# A nanobody against bacterial N-acetylglutamate synthase

## The starting design

The starting design is a nanobody (VHH) that lies across a set of strands in a bacterial protein annotated as N-acetylglutamate synthase, of which the target sequence may be a single domain. All structures and changes in binding described here are computational predictions, unconfirmed by measurement.

Target: MKYHHKQFRAVQNTKNGETSTDTVFTYYQHGKILTGDYSGGQILKGHLIGLVDENGQIDMRYHQINTKGELMTGTCFSKPEIMPNGKIRLHEIWEWTSGDRSKGTSILEEL

Starting nanobody: EVQLVESGGGVVQPGGSLRLSCAASGFTISDYPMYWYRQAAGIERELIAAIYEDGDTFYVDSVKGRFTISRDNSENTMYLQMNSLRAEDTGLYYCATWQRNSNRRGSEYWGQGTLVTVSS

Predicted complex (target, then binder):
């Protein structure tokens, strides 16, 4: 799975998350190392780093500053699938490591 | 042990309706995302609908307005109400969940599928 220079939009997130349909992610990949930047909706600025395995799954750590000025951190495991149009959908299981430390799930779709 | 068992598939005419059930055991369905996938012959499984821990839902465009995902937490069962069925809805319907284990890695669980045939 190749993520380099791909953009994603959050199309669903559980209510305890901060990403929304206004949040756009841009991914960069060098070998197994994935990095990304995102913003929009409740997120002023976000950054992630992760490891991509041979099946395209991603083990990620992220940090972001929300519109309330809070620094939020978390972990995410992301699993790809190919949509009928050939673009990538990502199923994400995430967990806050700050705040209330709650868990959630989301879907991103490649733009 | 996580188990998912689908039921309710069958043969139906175009324009008809079916309700699929997914009985879950080994976990509480309201704690995890739950999904319906379908697989037509010769095609990979495709996501059609999801229901999340907080009760929010997601549908792919091809089923919006025709299919409704729901759950009954007291029965630990998810449903898919399929209305206005079309020939292209024919396929094997799976329920699934994706859960994060204690090592923060994802595990997939799938049912065995229930067959829906839409033909005149």
């Amino acid at each position: 799975m190749k993520y380099h220079h791909k953009q994603f939009r959050a199309v669903q997130n559980t209510k305890n998350g901060e990403t929304s349909t206004d949040t756009v992610f841009t991914y960069y990949q060098h070998g197994k190392i994935l990095t990304g930047d995102y913003s929009g909706g409740q997120i002023l600025k976000g950054h992630l780093i992760g490891l991509v395995d041979e099946n395209g799954q991603i083990d990620m750590r992220y940090h972001q500053i929300n519109t309330k000025g809070e620094l939020m951190t978390g972990t995410c495991f992301s699993k790809p699938e190919i949509m009928p149009n050939g673009k990538i959908r990502l199923h994400e299981i995430w967990e806050w490591t700050s705040g209330d430390r709650s868990k959630g799930t989301s879907i991103l779709e490649e733009l | 042990e996580v188990q998912l068992v689908e039921s309710g598939g069958g043969v139906v005419q175009p324009g008809g309706s079916l309700r699929l059930s997914c009985a879950a055991s080994g976990f509480t369905i309201s704690d995890y995302p739950m999904y319906w996938y379908r697989q037509a012959a010769g095609i990979e499984r495709e996501l059609i609908a999801a229901i999340y821990e907080d009760g929010d839902t997601f549908y792919v465009d091809s089923v919006k307005g025709r299919f409704t995902i729901s759950r009954d937490n007291s029965e630990n069962t998810m449903y898919l109400q399929m209305n206005s069925l079309r020939a292209e809805d024919t396929g094997l319907y799976y329920c699934a969940t994706w859960q994060r284990n204690s090592n923060r890695r994802g595990s997939e669980y799938w049912g065995q599928g229930t067959l829906v045939t839409v033909s005149s």

Residues are numbered sequentially along each chain, without an antibody numbering scheme.

All three binding loops, or CDRs, meet the target. In CDR1, Pro33 rests on target Thr105 and Tyr35 on target His91. In CDR2, Tyr52 and Phe58 cover the area around target Gln12 and Ile107, while Glu53, Asp54 and Asp56 supply hydrogen bonds. CDR3 brings Trp98, Arg100, Arg105 and Glu108 to the region around target Phe77, Lys79 and Ile93. From the framework, Tyr37 hydrogen-bonds to target Glu81 and His91, and Leu47 leans on target Arg89.

Each mutant is compared with its parent, the best design up to that point.

## R104Y

Introducing R104Y into the binder leaves its predicted affinity about the same. In CDR3, Arg104 only grazes target Phe77, and the tyrosine does little more, brushing Phe77 and Asp59. Neighbouring binder Arg105 loses its packing against Phe77. The ring apparently finds no surface to settle on, and the parent is retained.

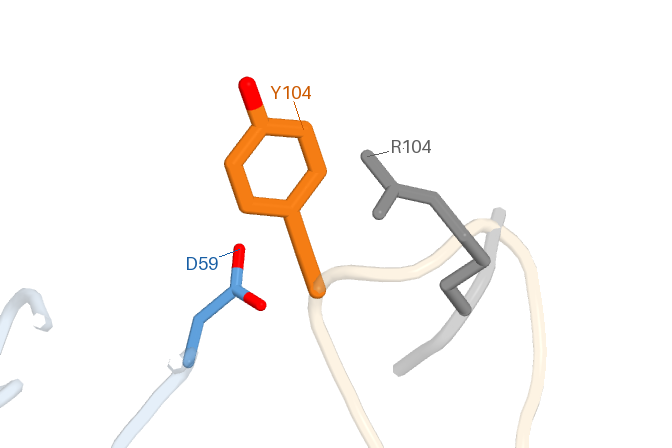
R104Y near target Asp59, with the old binder laid onto the new pose; the old side chain is gray, the new one orange and target residues blue. Throughout, dashed lines are the polar contacts of just the one model drawn; the description keeps to bonds found in a majority of the models.

## E53R

With E53R on the binder, predicted binding falls far below the parent's. Glu53 hydrogen-bonds to target Thr105, whereas the mutant cannot be placed reliably on the target. A longer, positive side chain probably suits this spot poorly, since it cannot accept a hydrogen bond as the carboxylate does and target Lys103 is nearby. Glu53 stays.

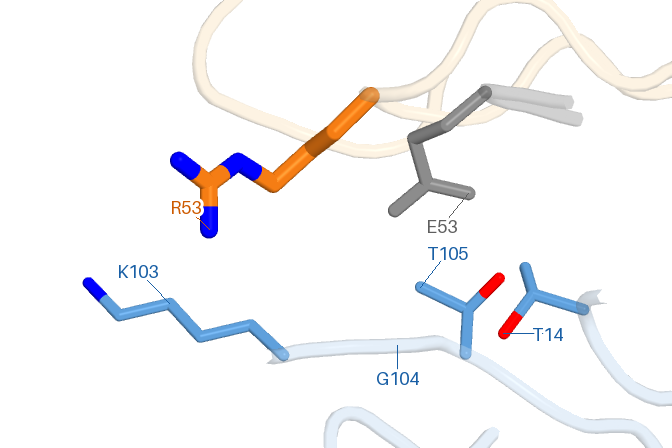
E53R with target Thr14, Lys103, Gly104 and Thr105.

## D56G

The D56G mutant is predicted to bind the target better. Asp56 hydrogen-bonds to target Gln12, and glycine makes no lasting contact, so the contacts do not explain the gain. The bond may scarcely repay the cost of stripping water from a carboxylate, or glycine may ease the turn of CDR2. This mutant becomes the parent.

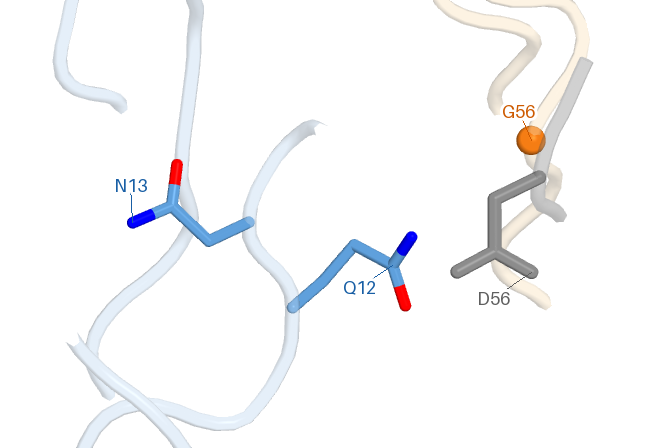
D56G with target Gln12 and Asn13.

## G106P

Think of G106P as a predicted upgrade to binding. Gly106 in CDR3 hardly reaches target Phe77, but proline sits against it. Elsewhere, binder Arg105 gains a salt bridge to target Asp53, while binder Arg100 gives up packing against target Thr75 and Cys76.

Proline pairs well with aromatic rings and also restricts the backbone, which can lower the cost of ordering a loop. Either property could contribute here. G106P is carried forward with D56G.

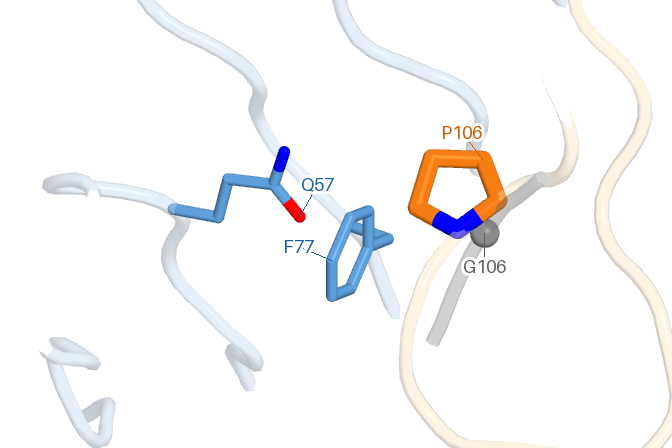
G106P with target Gln57 and Phe77.

## D54N

Introducing D54N sharply decreases the binder's predicted affinity. Asp54 lies against target Thr14 and hydrogen-bonds to the backbone of Lys15, both in a loop. With asparagine, no dependable binding arrangement emerges. The two side chains are nearly the same size, which suggests that the charge or the stronger hydrogen-bond acceptance of the carboxylate matters. The mutation is dropped.

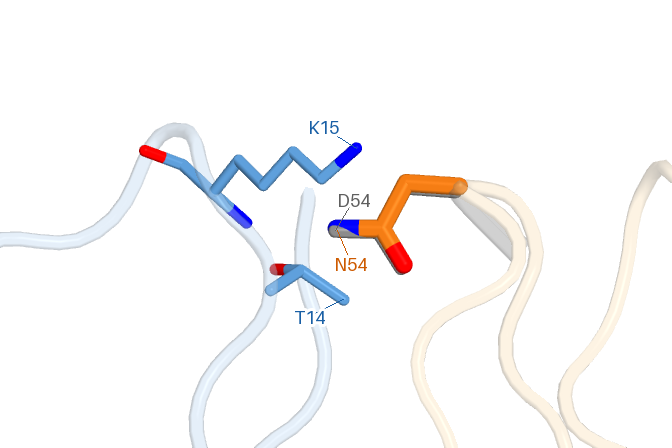
D54N with target Thr14 and Lys15, the mutant laid onto the parent's pose.

## W98F

With W98F on the binder, computed binding is far weaker than the parent's. Trp98 spans two target strands, touching Phe77, Ser78 and Lys79 on one and His91, Glu92 and Ile93 on the other. Phenylalanine merely skims Lys79 and Ile93. Target Glu81 also loses its hydrogen bond to binder Tyr37 and gains one to the backbone of binder Leu47. A single ring seems too small for the surface that the indole covers, and Trp98 is retained.

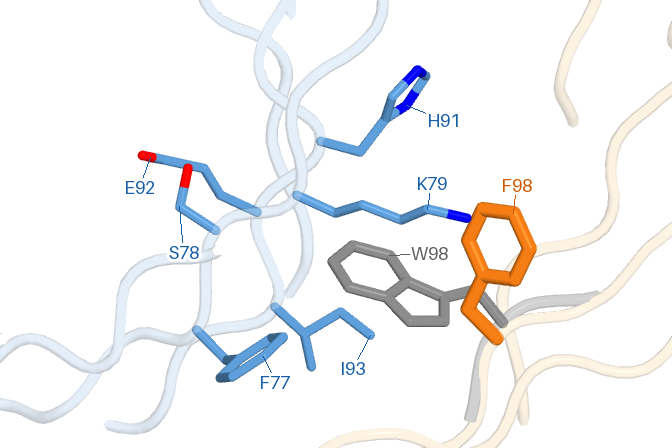
W98F with target Phe77, Ser78, Lys79, His91, Glu92 and Ile93.

## D54G

The D54G mutant is predicted to bind much worse. Glycine removes the side chain that meets target Thr14 and the Lys15 backbone, and the position of the nanobody becomes uncertain. The same substitution helps at binder position 56, so two nearby aspartates, each with a hydrogen bond, can apparently differ greatly in value. The parent stands.

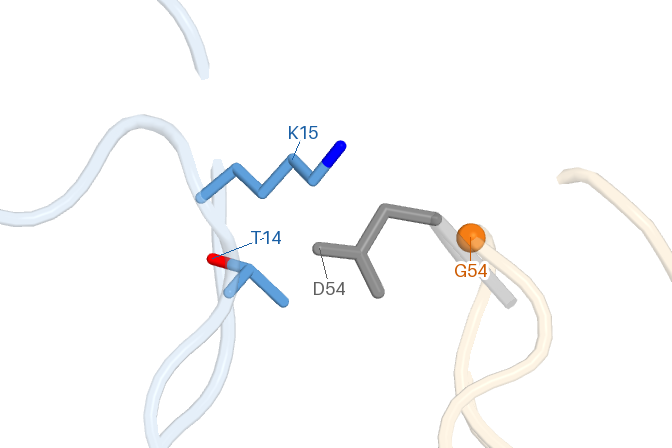
D54G with target Thr14 and Lys15.

## P33Y

Think of P33Y as a large downgrade to predicted binding. The compact Pro33 fits against target Thr105, while the tyrosine mutant yields no trustworthy complex. The larger ring may crowd the interface, or CDR1 may need proline to hold its shape. Pro33 is kept.

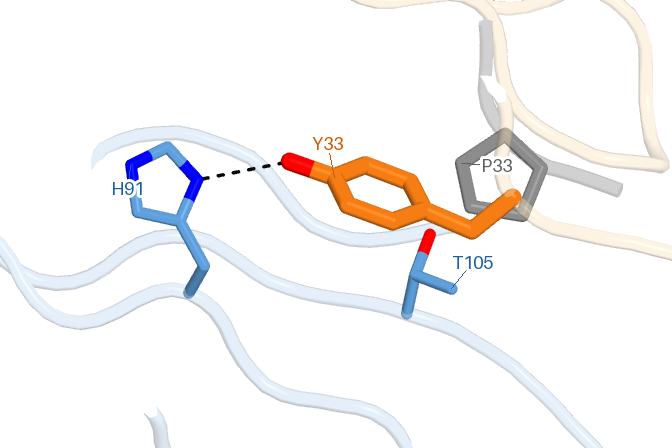
P33Y with target His91 and Thr105.

## W98H

Introducing W98H greatly lowers the binder's expected affinity. Tryptophan covers the patch bounded by target Phe77, Lys79, His91 and Ile93, but with histidine the nanobody has no well-defined placement. Histidine, like phenylalanine, is aromatic but smaller, and it is also more polar. This supports the inference that the patch needs a broad, largely nonpolar face. The parent is unchanged.

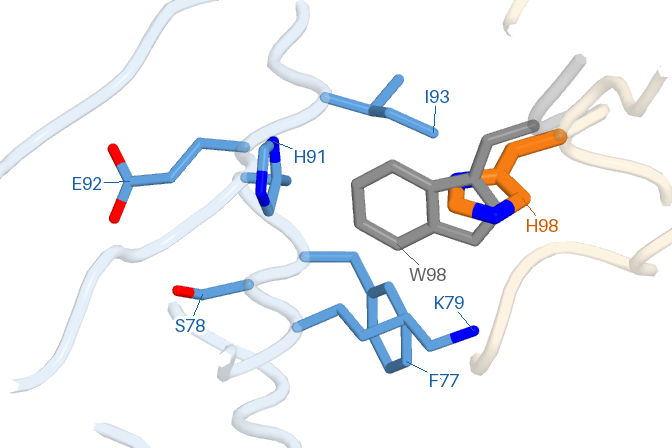
W98H with target Phe77 to Lys79 and His91 to Ile93.

## D54V

With D54V on the binder, predicted binding drops steeply from the parent's. No convincing complex remains to compare with the aspartate's contacts at target Thr14 and Lys15. Valine's side chain cannot hydrogen-bond to the target backbone, and its branching may also strain the CDR2 turn. Asp54 stays.

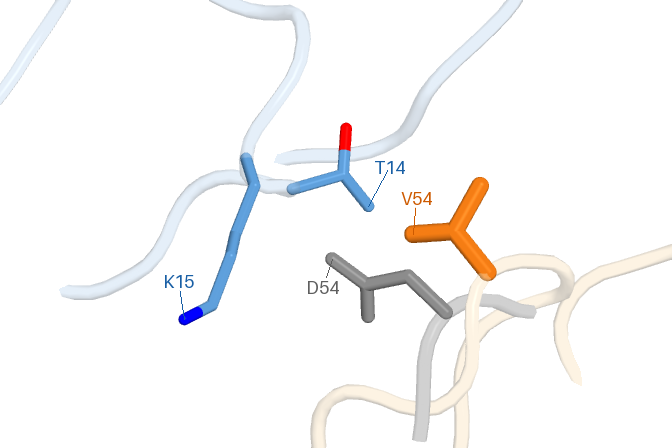
D54V with target Thr14 and Lys15.

## R104G

The R104G mutant is expected to bind the target better. Arginine and glycine alike make only glancing contact with target Phe77, and the changes appear elsewhere. The backbone of binder Asp31 gains a hydrogen bond to target Lys103. Binder Arg100 gains one to the backbone of target Thr75 and trades packing against Ile93 for packing against Glu95. The salt bridge from binder Arg105 to target Asp53 disappears.

Since tyrosine at position 104 makes little difference, removal of the positive charge is unlikely to be the whole explanation. Glycine may let CDR3 settle in a way that neither large residue permits. R104G joins the parent.

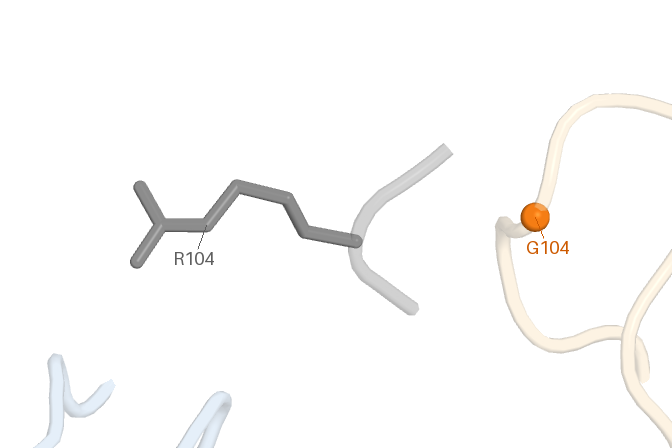
R104G, with the old binder laid onto the new pose and no target residue near enough to draw.

## Y52L

Think of Y52L as a large upgrade to predicted binding. In the parent, Tyr52 contacts target Gln12, Thr14, Thr105 and Ile107. Leucine lets go of Ile107, keeps the others and adds Asn13. The backbone of binder Thr57 also forms a new hydrogen bond to target Gln12.

A plausible reading is that the smaller side chain lets CDR2 fit more closely along this stretch of the target, bringing its backbone within bonding distance. Y52L is carried forward with D56G, R104G and G106P.

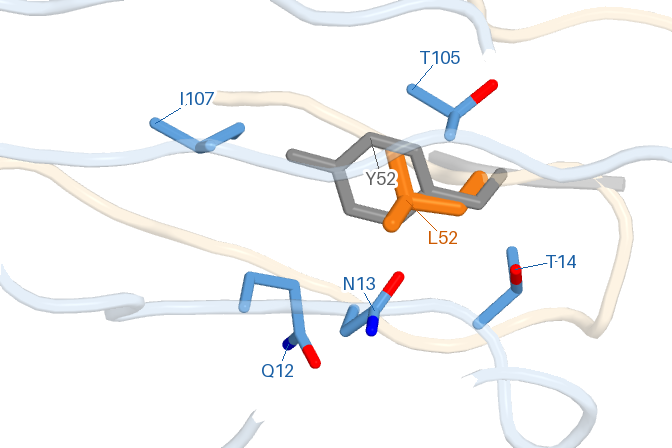
Y52L with target Gln12, Asn13, Thr14, Thr105 and Ile107.

## W98F in the parent carrying Y52L and R104G

Introducing W98F into this parent decreases its predicted affinity. Phenylalanine rests on target His91 and Ile93 but lacks tryptophan's reach to Glu92 and the strand from Phe77 to Lys79. Binder Arg100 loses its contact with target Phe77 and its bond to the Thr75 backbone, and binder Leu47 parts from target His91.

New contacts, including binder Glu53 with target Thr14 and binder Asp54 with target Lys15, do not make up the difference. The penalty is milder than before, perhaps because the rest of the interface now fits better, but Trp98 is again retained.

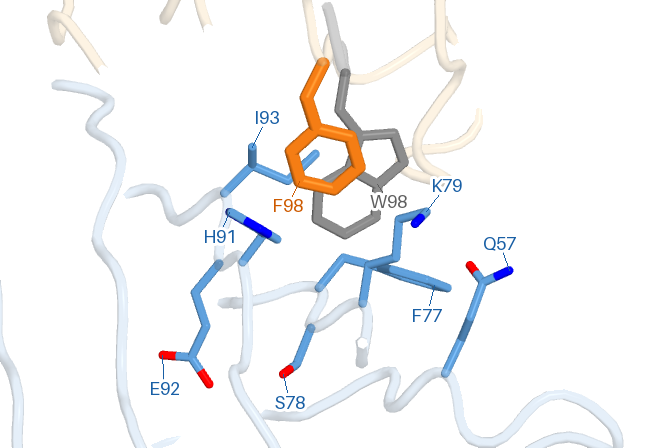
W98F with target Gln57, Phe77 to Lys79 and His91 to Ile93.

## D54S

With D54S on the binder, modelled binding is down relative to the parent. Serine touches target Thr14 and Lys15 but lacks aspartate's hydrogen bond to the Lys15 backbone. Binder Glu53 gains contact with Thr14, while binder Leu47 and Phe58 lose their packing against target His91 and Gln12, respectively.

Serine costs less than asparagine, glycine or valine, but it enters a different parent and need not be the better substitute. All four results point to a preference for a carboxylate beside this target loop, and Asp54 remains.

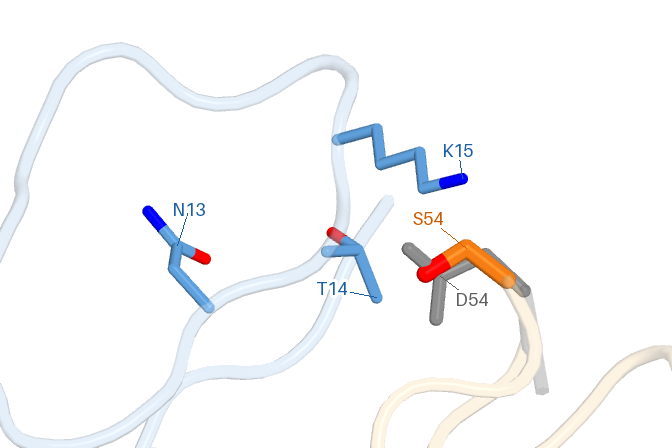
D54S with target Asn13, Thr14 and Lys15.

## R100M

The R100M mutant is predicted to bind worse. In the parent, Arg100 hydrogen-bonds to the side chain of target Thr75 and the backbones of Thr75 and Ile93. It also lies against Phe77 and forms a salt bridge with Glu95. Methionine offers only packing, against target Phe77 and Ile93. Elsewhere, binder Glu53 picks up target Thr14 and binder Leu47 loses target His91.

Methionine seems able to imitate arginine's hydrocarbon stem but not its charged, hydrogen-bonding tip. The mutation is not kept.

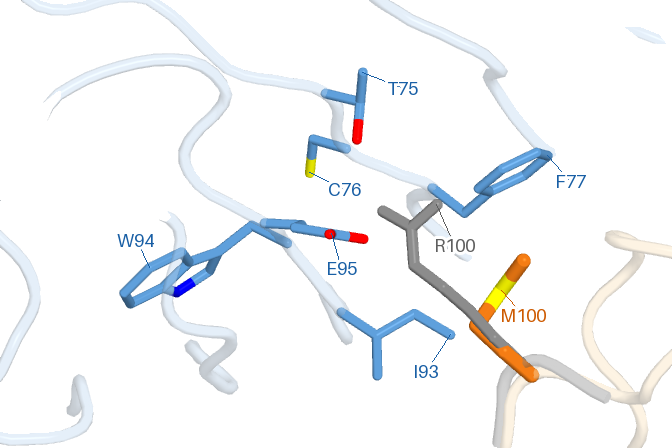
R100M with target Thr75, Cys76, Phe77, Ile93, Trp94 and Glu95.

## R100T

Think of R100T as a severe downgrade to computed binding. Arginine's network with target Thr75, Phe77, Ile93 and Glu95 vanishes, and threonine holds no persistent contact in its place. The nanobody shifts, and its Leu47 leaves target His91. Threonine lacks reach as well as charge, which may be why it fares worse than methionine. Arg100 stays.

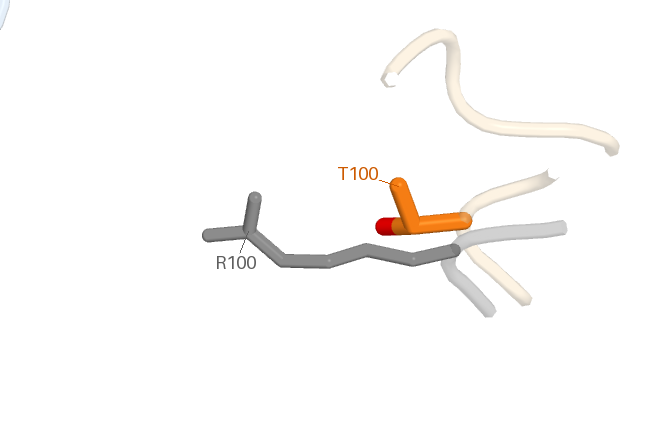
R100T, with the old binder laid onto the new pose and no target residue within drawing range.

## The resulting design

The best design carries Y52L, D56G, R104G and G106P. It is predicted to bind far better than the starting nanobody, and its interface is modelled with confidence.

Final nanobody: EVQLVESGGGVVQPGGSLRLSCAASGFTISDYPMYWYRQAAGIERELIAAILEDGGTFYVDSVKGRFTISRDNSENTMYLQMNSLRAEDTGLYYCATWQRNSNGRPSEYWGQGTLVTVSS

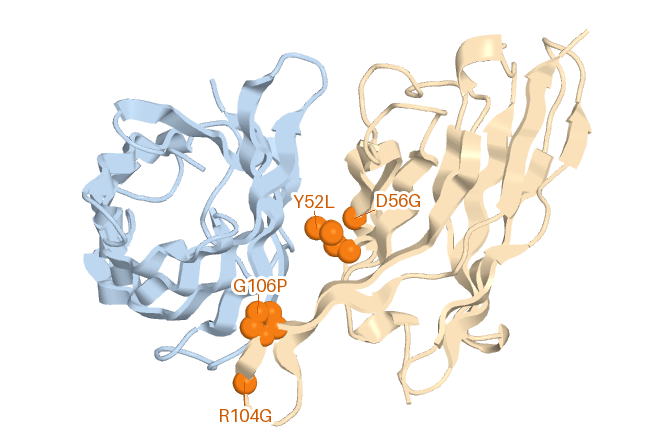
The whole final complex, with the target pale blue, the binder pale orange and the side chains that differ from the start as orange spheres.

## What this target wants from a binder

The predictions favor a broad tryptophan at binder position 98, bridging the target strands that bear Phe77 and His91. At position 100 they favor arginine, whose length and positive tip engage target Thr75, Ile93 and Glu95. In CDR2 they favor two acidic residues: Glu53, which in the final complex bonds to target Thr105 and pairs with Lys103, and Asp54, which bonds to the backbone of target Lys15. Binder Tyr35, Tyr37, Leu47, Phe58 and Glu108 also line the interface, although no mutant tests them.

Around these anchors, compact residues are preferred: leucine at 52, proline at 33 and 106, and glycine at 56 and 104, where the original side chains appear dispensable. The changes to avoid, on these predictions, are a smaller ring at 98, an uncharged or short residue at 100, charge reversal at 53, loss of the carboxylate at 54 and a bulky aromatic at 33.